Side-chain replacements in a minibinder against cyanophycinase

Target, bacterial cyanophycinase: MSPGLAMIPDVIVDQHFAERGRLGRLLGAVAHNPKSLGIGIDEDTAVLVEPNRQLEVFGSGAVYIIDGREVTASNITDARPDQTLSMFGVTLHVLSAGDRFDLGTHTPMRGGIRT

Starting binder: MEEERRRLLERLENLLELARKLLSRVSGNGVIVFAEIRPSNPDPDEPLKKVRRTARLIRRIFRKLGKYVKDNEELRKIVEKAEKELEEIEEEVE

Predicted starting complex, target first:
Amino acid sequence: MSPGLAMIPDVIVDQHFAERGRLGRLLGAVAHNPKSLGIGIDEDTAVLVEPNRQLEVFGSGAVYIIDGREVTASNITDARPDQTLSMFGVTLHVLSAGDRFDLGTHTPMRGGIRT
Amino acid sequence: MEEERRRLLERLENLLELARKLLSRVSGNGVIVFAEIRPSNPDPDEPLKKVRRTARLIRRIFRKLGKYVKDNEELRKIVEKAEKELEEIEEEVE
């Protein structure tokens, strides 16, 4: 079992995000499961998810949250596996250490003590 | 050199696992997601940089956990010991 990877309900996690240019694949995953948030986590960065489904960011990189609930169009259902994805109306949040996010309401917050 | 860095990373992995166990004990559904401790493309000019950054990150996670366990003397002592070990690791690699 790979350390550091945990199942978070209704969330798709992708690690080493910015370093490996993984935006496209995370967008594709969200397009396939639009009820789920995509969360990309940079190197040297962690998220802690509390029981109230609030997320807090720790570390020196960024966390990218991709919310597809308001997508108005995509080619995901009609695209061939090698076609470039198109998606309209994706919401992106970029969080850094100390920032928080409510996974239930999909709301970002500046909060917590940055240390 | 490489053996010392590997031992430090192993200590960090054990401490992160301890943090996950503590969070599970005090919050039930809480989780910690962290990118791999070992980088896929390590910085050749600063081999201990990853250790230093990781130790600082984990220490701040334990500081957060300390708030959850403030009323449990046994768990609070575990958090305090972990924070001190992480501070020592940071100092060893400065």

Every structure and outcome below reflects how a computational model sees the interface, and none was measured in a laboratory.

1. In the starting binder's second helix, Arg53 forms a salt bridge with target Asp44 and Arg60 rests against target Phe58. What does R53Q+R60H do to this parent? Prediction: The mutant is predicted to impair binding. His60 still meets target Phe58, but Gln53 only grazes target Ser60. The lost charge pair is a likely cause, though neither replacement is tested alone.

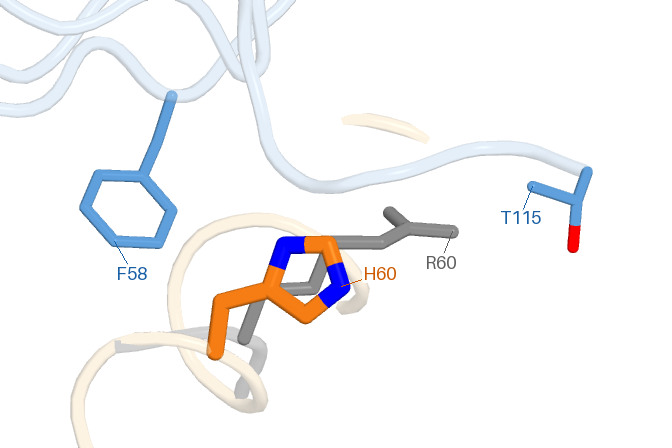
R60H beside target Phe58, with the old side chain gray, the new one orange and target residues blue. These views use one predicted model apiece and draw its polar contacts as dashes; the text goes by what most predictions agree on, which may be fewer bonds.

2. Binder strand residue Phe34 lies against target Asp44, Thr45 and Ala46, loop residue Pro42 has no stable contact, and Arg60 meets target Phe58. How does F34L+P42L+R60N fare? Prediction: Predicted binding is essentially unchanged, and the parent stays. Leu34 keeps target Ala46, Leu42 remains free, and Asn60 keeps target Phe58. Neither the ring at 34 nor the charge at 60 seems essential.

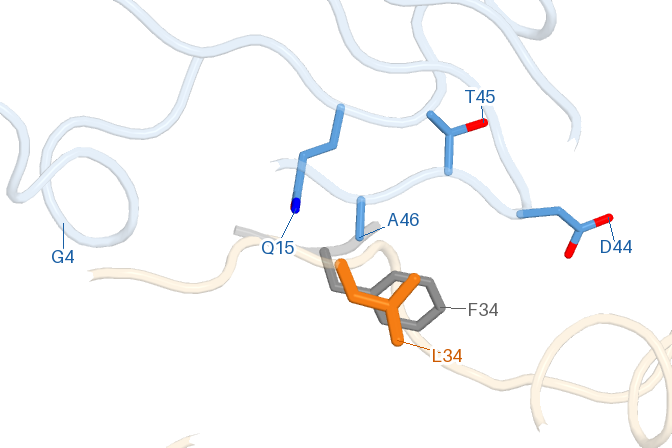
F34L with target Gln15, Asp44, Thr45 and Ala46.

3. The binder's Val33 pairs its backbone with target Val47 and touches target Ile41, while Arg53 bridges to target Asp44. What follows from V33I+R53Y? Prediction: The pair is predicted to destabilize the complex. Ile33 additionally reaches target Val13 and Gln15, but Tyr53 finds no lasting partner. The extra packing apparently cannot repay the missing salt bridge.

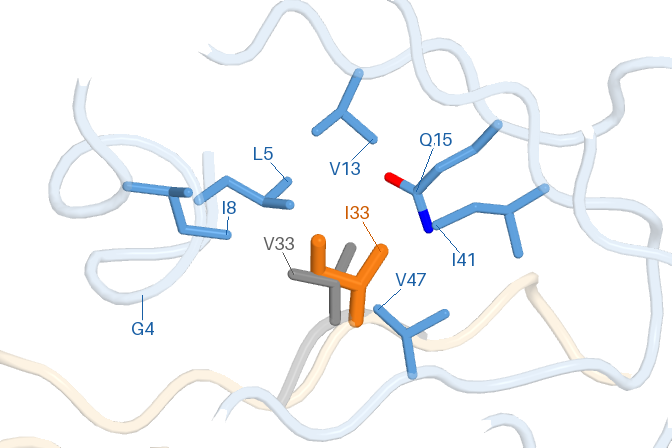
V33I among target Val13, Gln15, Ile41 and Val47.

4. Binder strand residues Ala35 and Glu36 only brush the target around its His16, whereas Arg53 pairs with target Asp44. What is the effect of A35L+E36Q+R53F? Prediction: Predicted binding is reduced. Leu35 and Gln36 remain marginal, and Phe53 leans on target Asp44 and Gly59 while other second-helix contacts fall away. A ring is probably a poor substitute for a positive charge beside aspartate.

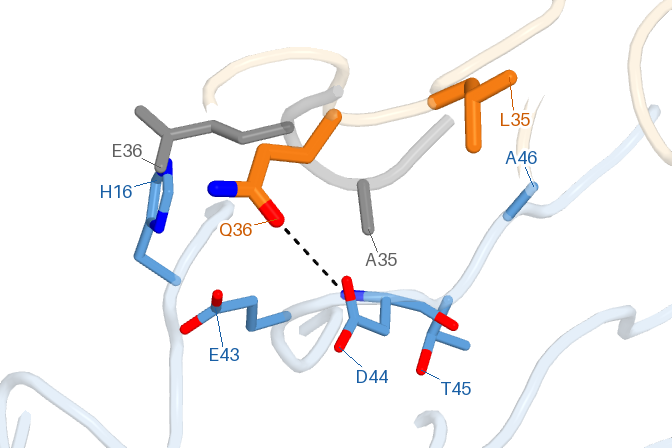
A35L+E36Q near target His16 and Glu43 to Ala46, with the old binder overlaid on the new pose.

5. Suppose the binder's lightly engaged Ala35 and Glu36 change while Arg53 stays. How does A35Y+E36T compare? Prediction: It is predicted to impair binding. Tyr35 skims target Ala46, Thr36 skims target Gln15, and binder Tyr68 loses its packing against target Glu50. These small differences do not clearly explain the result.

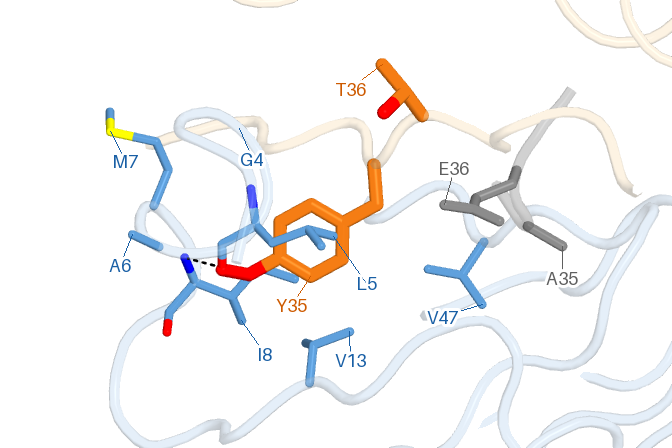
A35Y+E36T with target Met7, Ile8, Val13 and Val47, the old binder overlaid on the new pose.

6. Leu23 in the binder's first helix and Gly30 in the following loop scarcely reach the target strand around its Val49. What does L23M+G30F do? Prediction: Predicted binding is reduced. Both new side chains meet target Leu48, and Phe30 also covers target Glu50 and Pro51. However, binder Leu57 leaves target Thr45 and Gly59, suggesting that added bulk here unseats the second helix.

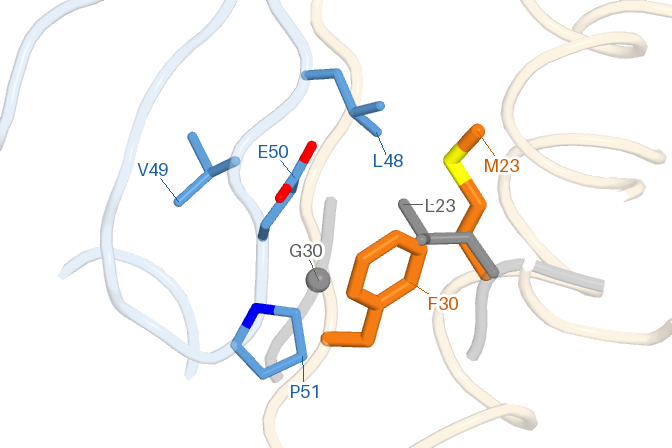
L23M+G30F along target Leu48 to Pro51.

7. Binder Lys64, in the second helix, forms salt bridges with target Glu50 and Glu56, while Arg20 and Pro39 have no stable partners. What comes of R20N+P39R+K64Y? Prediction: These replacements are predicted to destabilize the complex. Tyr64 touches target Leu48 and Phe58 and hydrogen-bonds to target Glu50, while Asn20 and Arg39 add almost nothing. The lost charge pairs and looser packing at binder Leu57 may outweigh those gains.

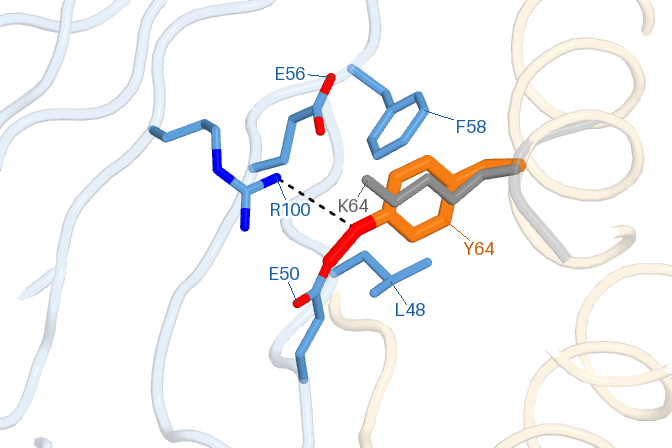
K64Y among target Leu48, Glu50, Glu56, Phe58 and Arg100.

8. Binder Val33 pairs with target Val47, Lys50 bridges to target Glu43 and Asp44, and Tyr68 hydrogen-bonds to target Glu50. How does V33A+K50R+Y68F fare? Prediction: The mutant is predicted to impair binding. Arg50 preserves the salt bridges, but Ala33 loses both packing and backbone pairing, and Phe68 touches target Glu50 and Pro51 without a hydrogen bond. A loosened strand is a plausible cause.

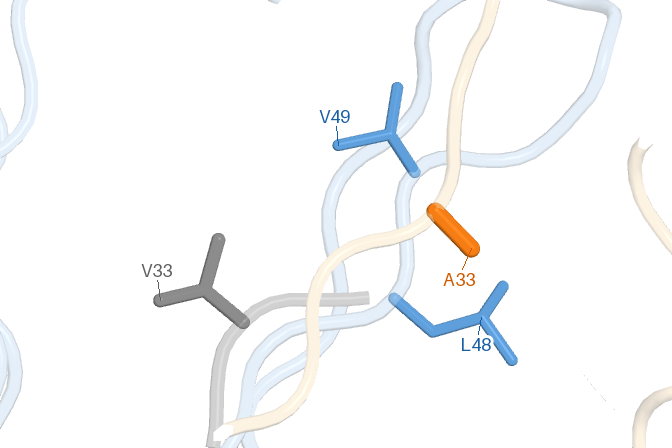
V33A near target Leu48 and Val49, with the old binder overlaid on the new pose.

9. Glu36 on the binder's strand grazes target His16, and Thr54 in its second helix grazes target Asp44. What does E36N+T54V do? Prediction: Predicted binding is improved, and this mutant becomes the parent. Asn36 hydrogen-bonds to the backbone of target Gln15, Ile41 and Asp42, and its own backbone pairs with target Asp44 and Thr45. Val54 rests against target Asp44. The strand pairing slides by a residue, so binder Ile32 and Phe34 now partner target Val49 and Val47. A short, neutral amide probably suits this acidic region better than glutamate, though Val54 may contribute.

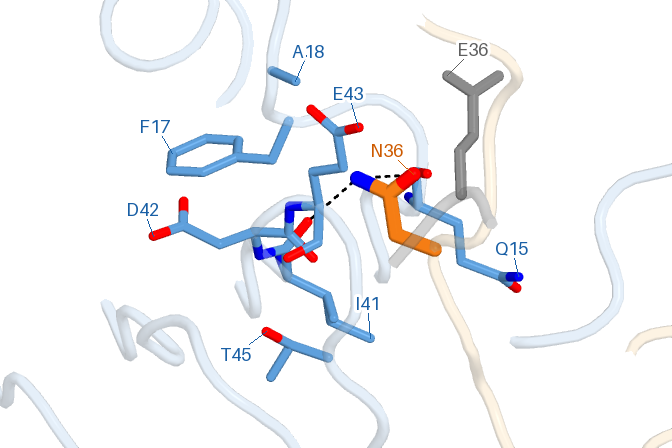
E36N among target Gln15, Ile41, Asp42, Glu43 and Thr45, with the old binder overlaid on the new pose.

10. Binder Ile32 pairs with target Val49, and Phe34 nestles among target Ile8, Val13, Gln15, Val47 and Val49. What follows from I32E+F34A? Prediction: Predicted binding is about the same, so the parent stays. Glu32 meets target Leu5 and Met7, and Ala34 meets target Gly4, Leu5 and Gln15. Both keep their backbone hydrogen bonds, which may matter more here than side-chain size.

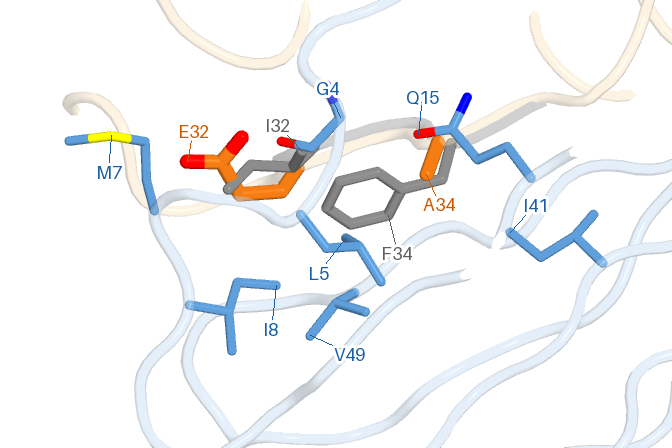
I32E+F34A with target Gly4, Leu5, Met7, Ile8, Gln15 and Val49.

11. Binder loop residue Ser40 hydrogen-bonds to target Glu43, and Arg60 lies against target Phe58. How does S40R+R60N compare? Prediction: Predicted binding holds level, and neither replacement is kept. Arg40 makes a salt bridge with target Glu43, while Asn60 retains target Phe58. Exchanging polar contacts with the same partner seems to gain little.

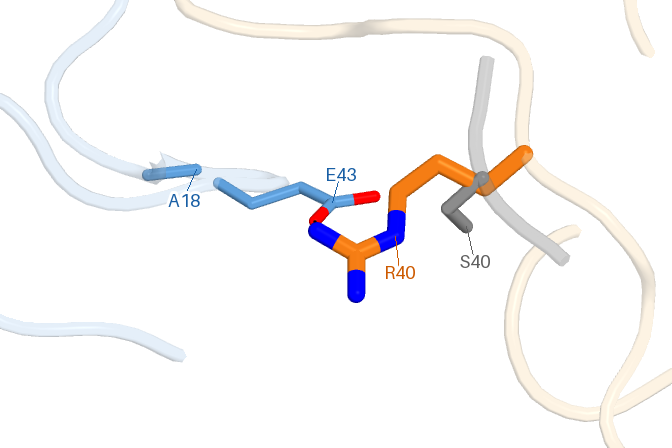
S40R beside target Ala18 and Glu43.

12. Just before the binder's strand, Val31 touches target Leu48 and Glu50, and neighboring Ile32 pairs with target Val49. What does V31I+I32E do? Prediction: The complex is predicted to be about as stable, and the parent is retained. Ile31 meets target Leu48 and Pro51, and Glu32 keeps the backbone pairing, which probably explains the tolerance.

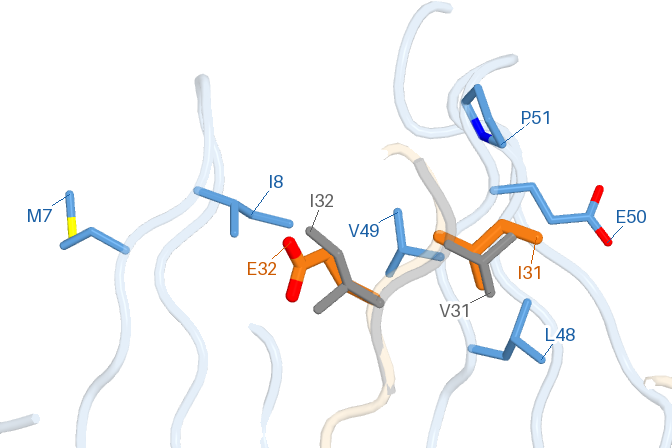
V31I+I32E with target Met7, Ile8 and Leu48 to Pro51.

13. Binder Asn36 bonds to the backbone of target Gln15, Ile41 and Asp42, while second-helix Leu57 covers target Thr45, Ala46, Phe58 and Gly59. What comes of N36D+L57I? Prediction: The pair is predicted to impair binding. Asp36 has only a backbone hydrogen bond to target Gln15, Ile57 disengages, and the pose shifts toward the original strand pairing. Aspartate's inability to donate side-chain hydrogen bonds is a likely reason, although Ile57 may share the blame.

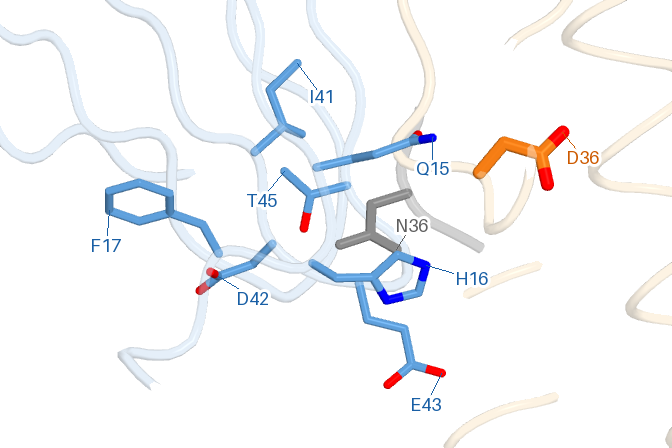
N36D among target Gln15, Ile41, Asp42 and Glu43.

14. With binder Asn36 in that same network and second-helix Ile61 against target Phe58, how does N36Y+I61S fare? Prediction: Predicted binding is sharply reduced. The binder cannot be placed reliably, so no new contacts can be read. Tyrosine may be too large for the asparagine site, and serine may give up useful hydrophobic surface.

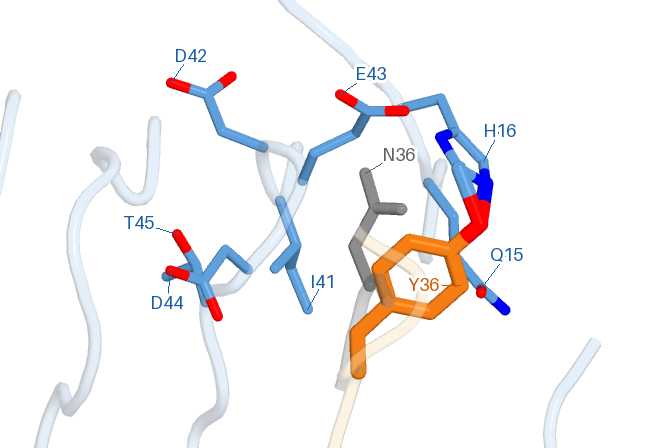
N36Y with target Gln15, His16 and Ile41 to Thr45.

15. Binder Ile32 pairs with target Val49, Ala35 meets target Gln15 and Ala46, and Leu57 covers the patch around target Phe58. What is the effect of I32M+A35L+L57G? Prediction: The mutant is predicted to stabilize the complex and becomes the parent. Met32 adds packing with target Met7 and Ile8, Leu35 keeps alanine's contacts, and Gly57 has no lasting partner. The pose shifts to engage the binder's first helix, with Arg11 bridging to target Asp44 and Asn14 touching target Ser60. The gain may come from this rearrangement, and no single replacement can be credited.

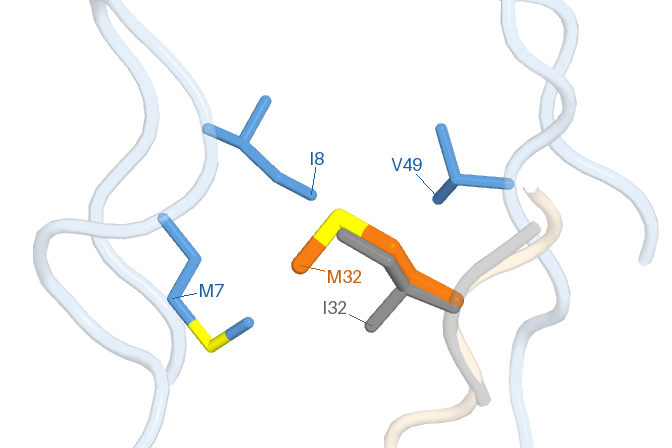
I32M beside target Met7, Ile8 and Val49.

16. Binder Met32 lies against target Met7 and Ile8, and Lys64 now has no stable target contact. What does M32E+K64A do? Prediction: It is predicted to impair binding severely. Glu32 keeps only its backbone pairing, Ala64 touches target Phe58, and the pose shifts, breaking the contacts of binder Arg11 and Asn14 with target Asp44 and Ser60. Since Glu32 is tolerated in mutants 10 and 12, either this parent may depend more on methionine's packing or Lys64 may matter indirectly.

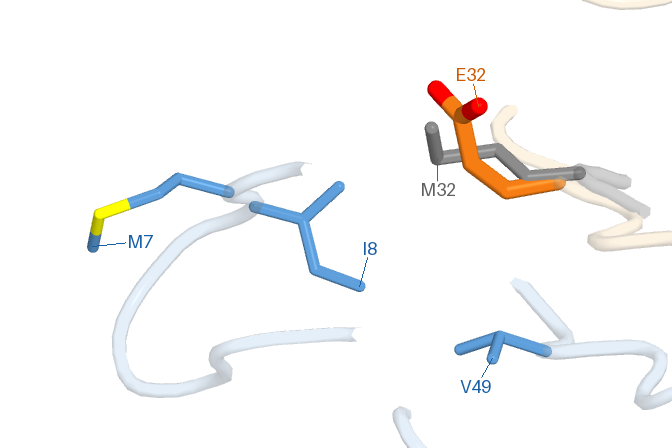
M32E beside target Met7, Ile8 and Val49.

17. In the loop after the binder's strand, Arg38 forms a salt bridge with target Glu43, and Asp45 brushes target Met7. How does R38N+D45M compare? Prediction: Predicted binding is reduced. Met45 settles against target Met7, but Asn38 loses touch with the target. The new nonpolar contact probably fails to offset the lost charge pair.

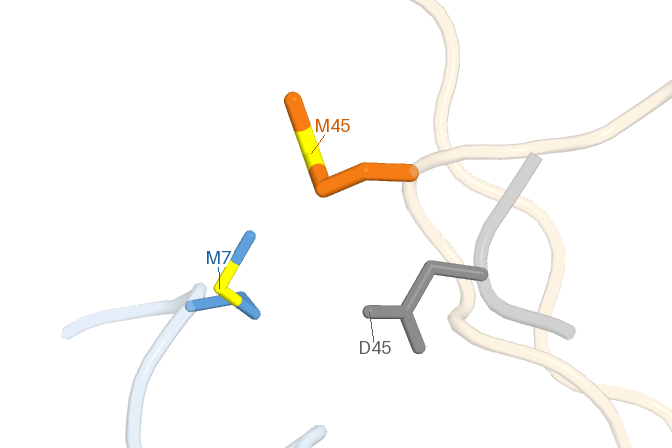
D45M near target Met7, with the old binder overlaid on the new pose.

18. Binder Leu35 meets target Gln15 and Ala46, Arg38 bridges to target Glu43, and Lys64 has no regular partner. What follows from L35A+R38H+K64A? Prediction: The replacements are predicted to destabilize the complex greatly. Ala35 keeps leucine's contacts, His38 hardly reaches target Glu43, and Ala64 stays free. The lost salt bridge probably contributes, but the contacts do not explain so large a drop. K64A also appears in mutant 16, hinting at an indirect role that is never isolated.

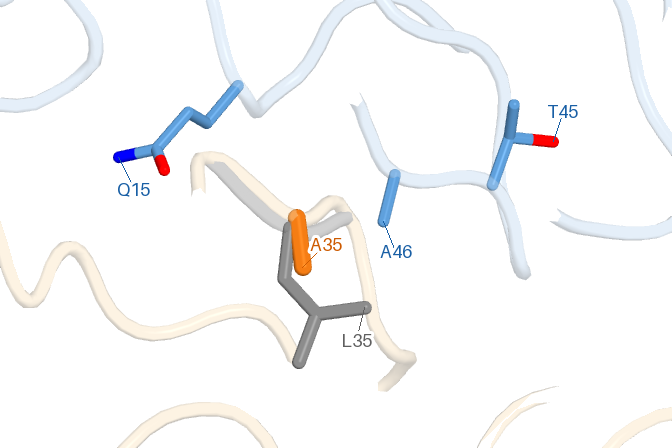
L35A with target Gln15, Thr45 and Ala46.

The best design is mutant 15, which carries I32M+A35L+E36N+T54V+L57G and is predicted to bind far better than the start, with a confidently modelled interface.

Final binder: MEEERRRLLERLENLLELARKLLSRVSGNGVMVFLNIRPSNPDPDEPLKKVRRVARGIRRIFRKLGKYVKDNEELRKIVEKAEKELEEIEEEVE

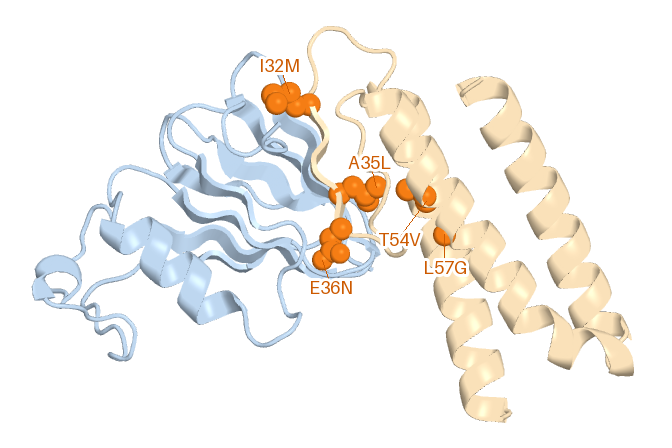
The whole final complex, with the target pale blue, the binder pale orange and side chains that differ from the start as orange spheres.

The predictions favor a binder strand that pairs with the target's backbone from Asp44 to Val49. On that strand they favor asparagine at 36, whose amide reaches the backbone of target Gln15, Ile41 and Asp42, and methionine at 32 against target Met7 and Ile8. Binder Val31, Val33, Phe34 and Leu35 supply nonpolar packing, although earlier parents tolerate smaller residues at 34.

Around the strand, they favor positive side chains facing the target's acids: binder Arg11 and Arg38 near target Glu43 and Asp44, and binder Arg25 near target Glu50 and Glu56. Target Phe58 takes hydrophobic cover, supplied in the final pose by binder Leu18 and Leu22. Judging from combined replacements, the things to avoid are aspartate or tyrosine at binder position 36, alanine at 33, added bulk at 23 and 30, neutral residues in place of salt bridges and, in the final pose, glutamate at 32 or alanine at 64.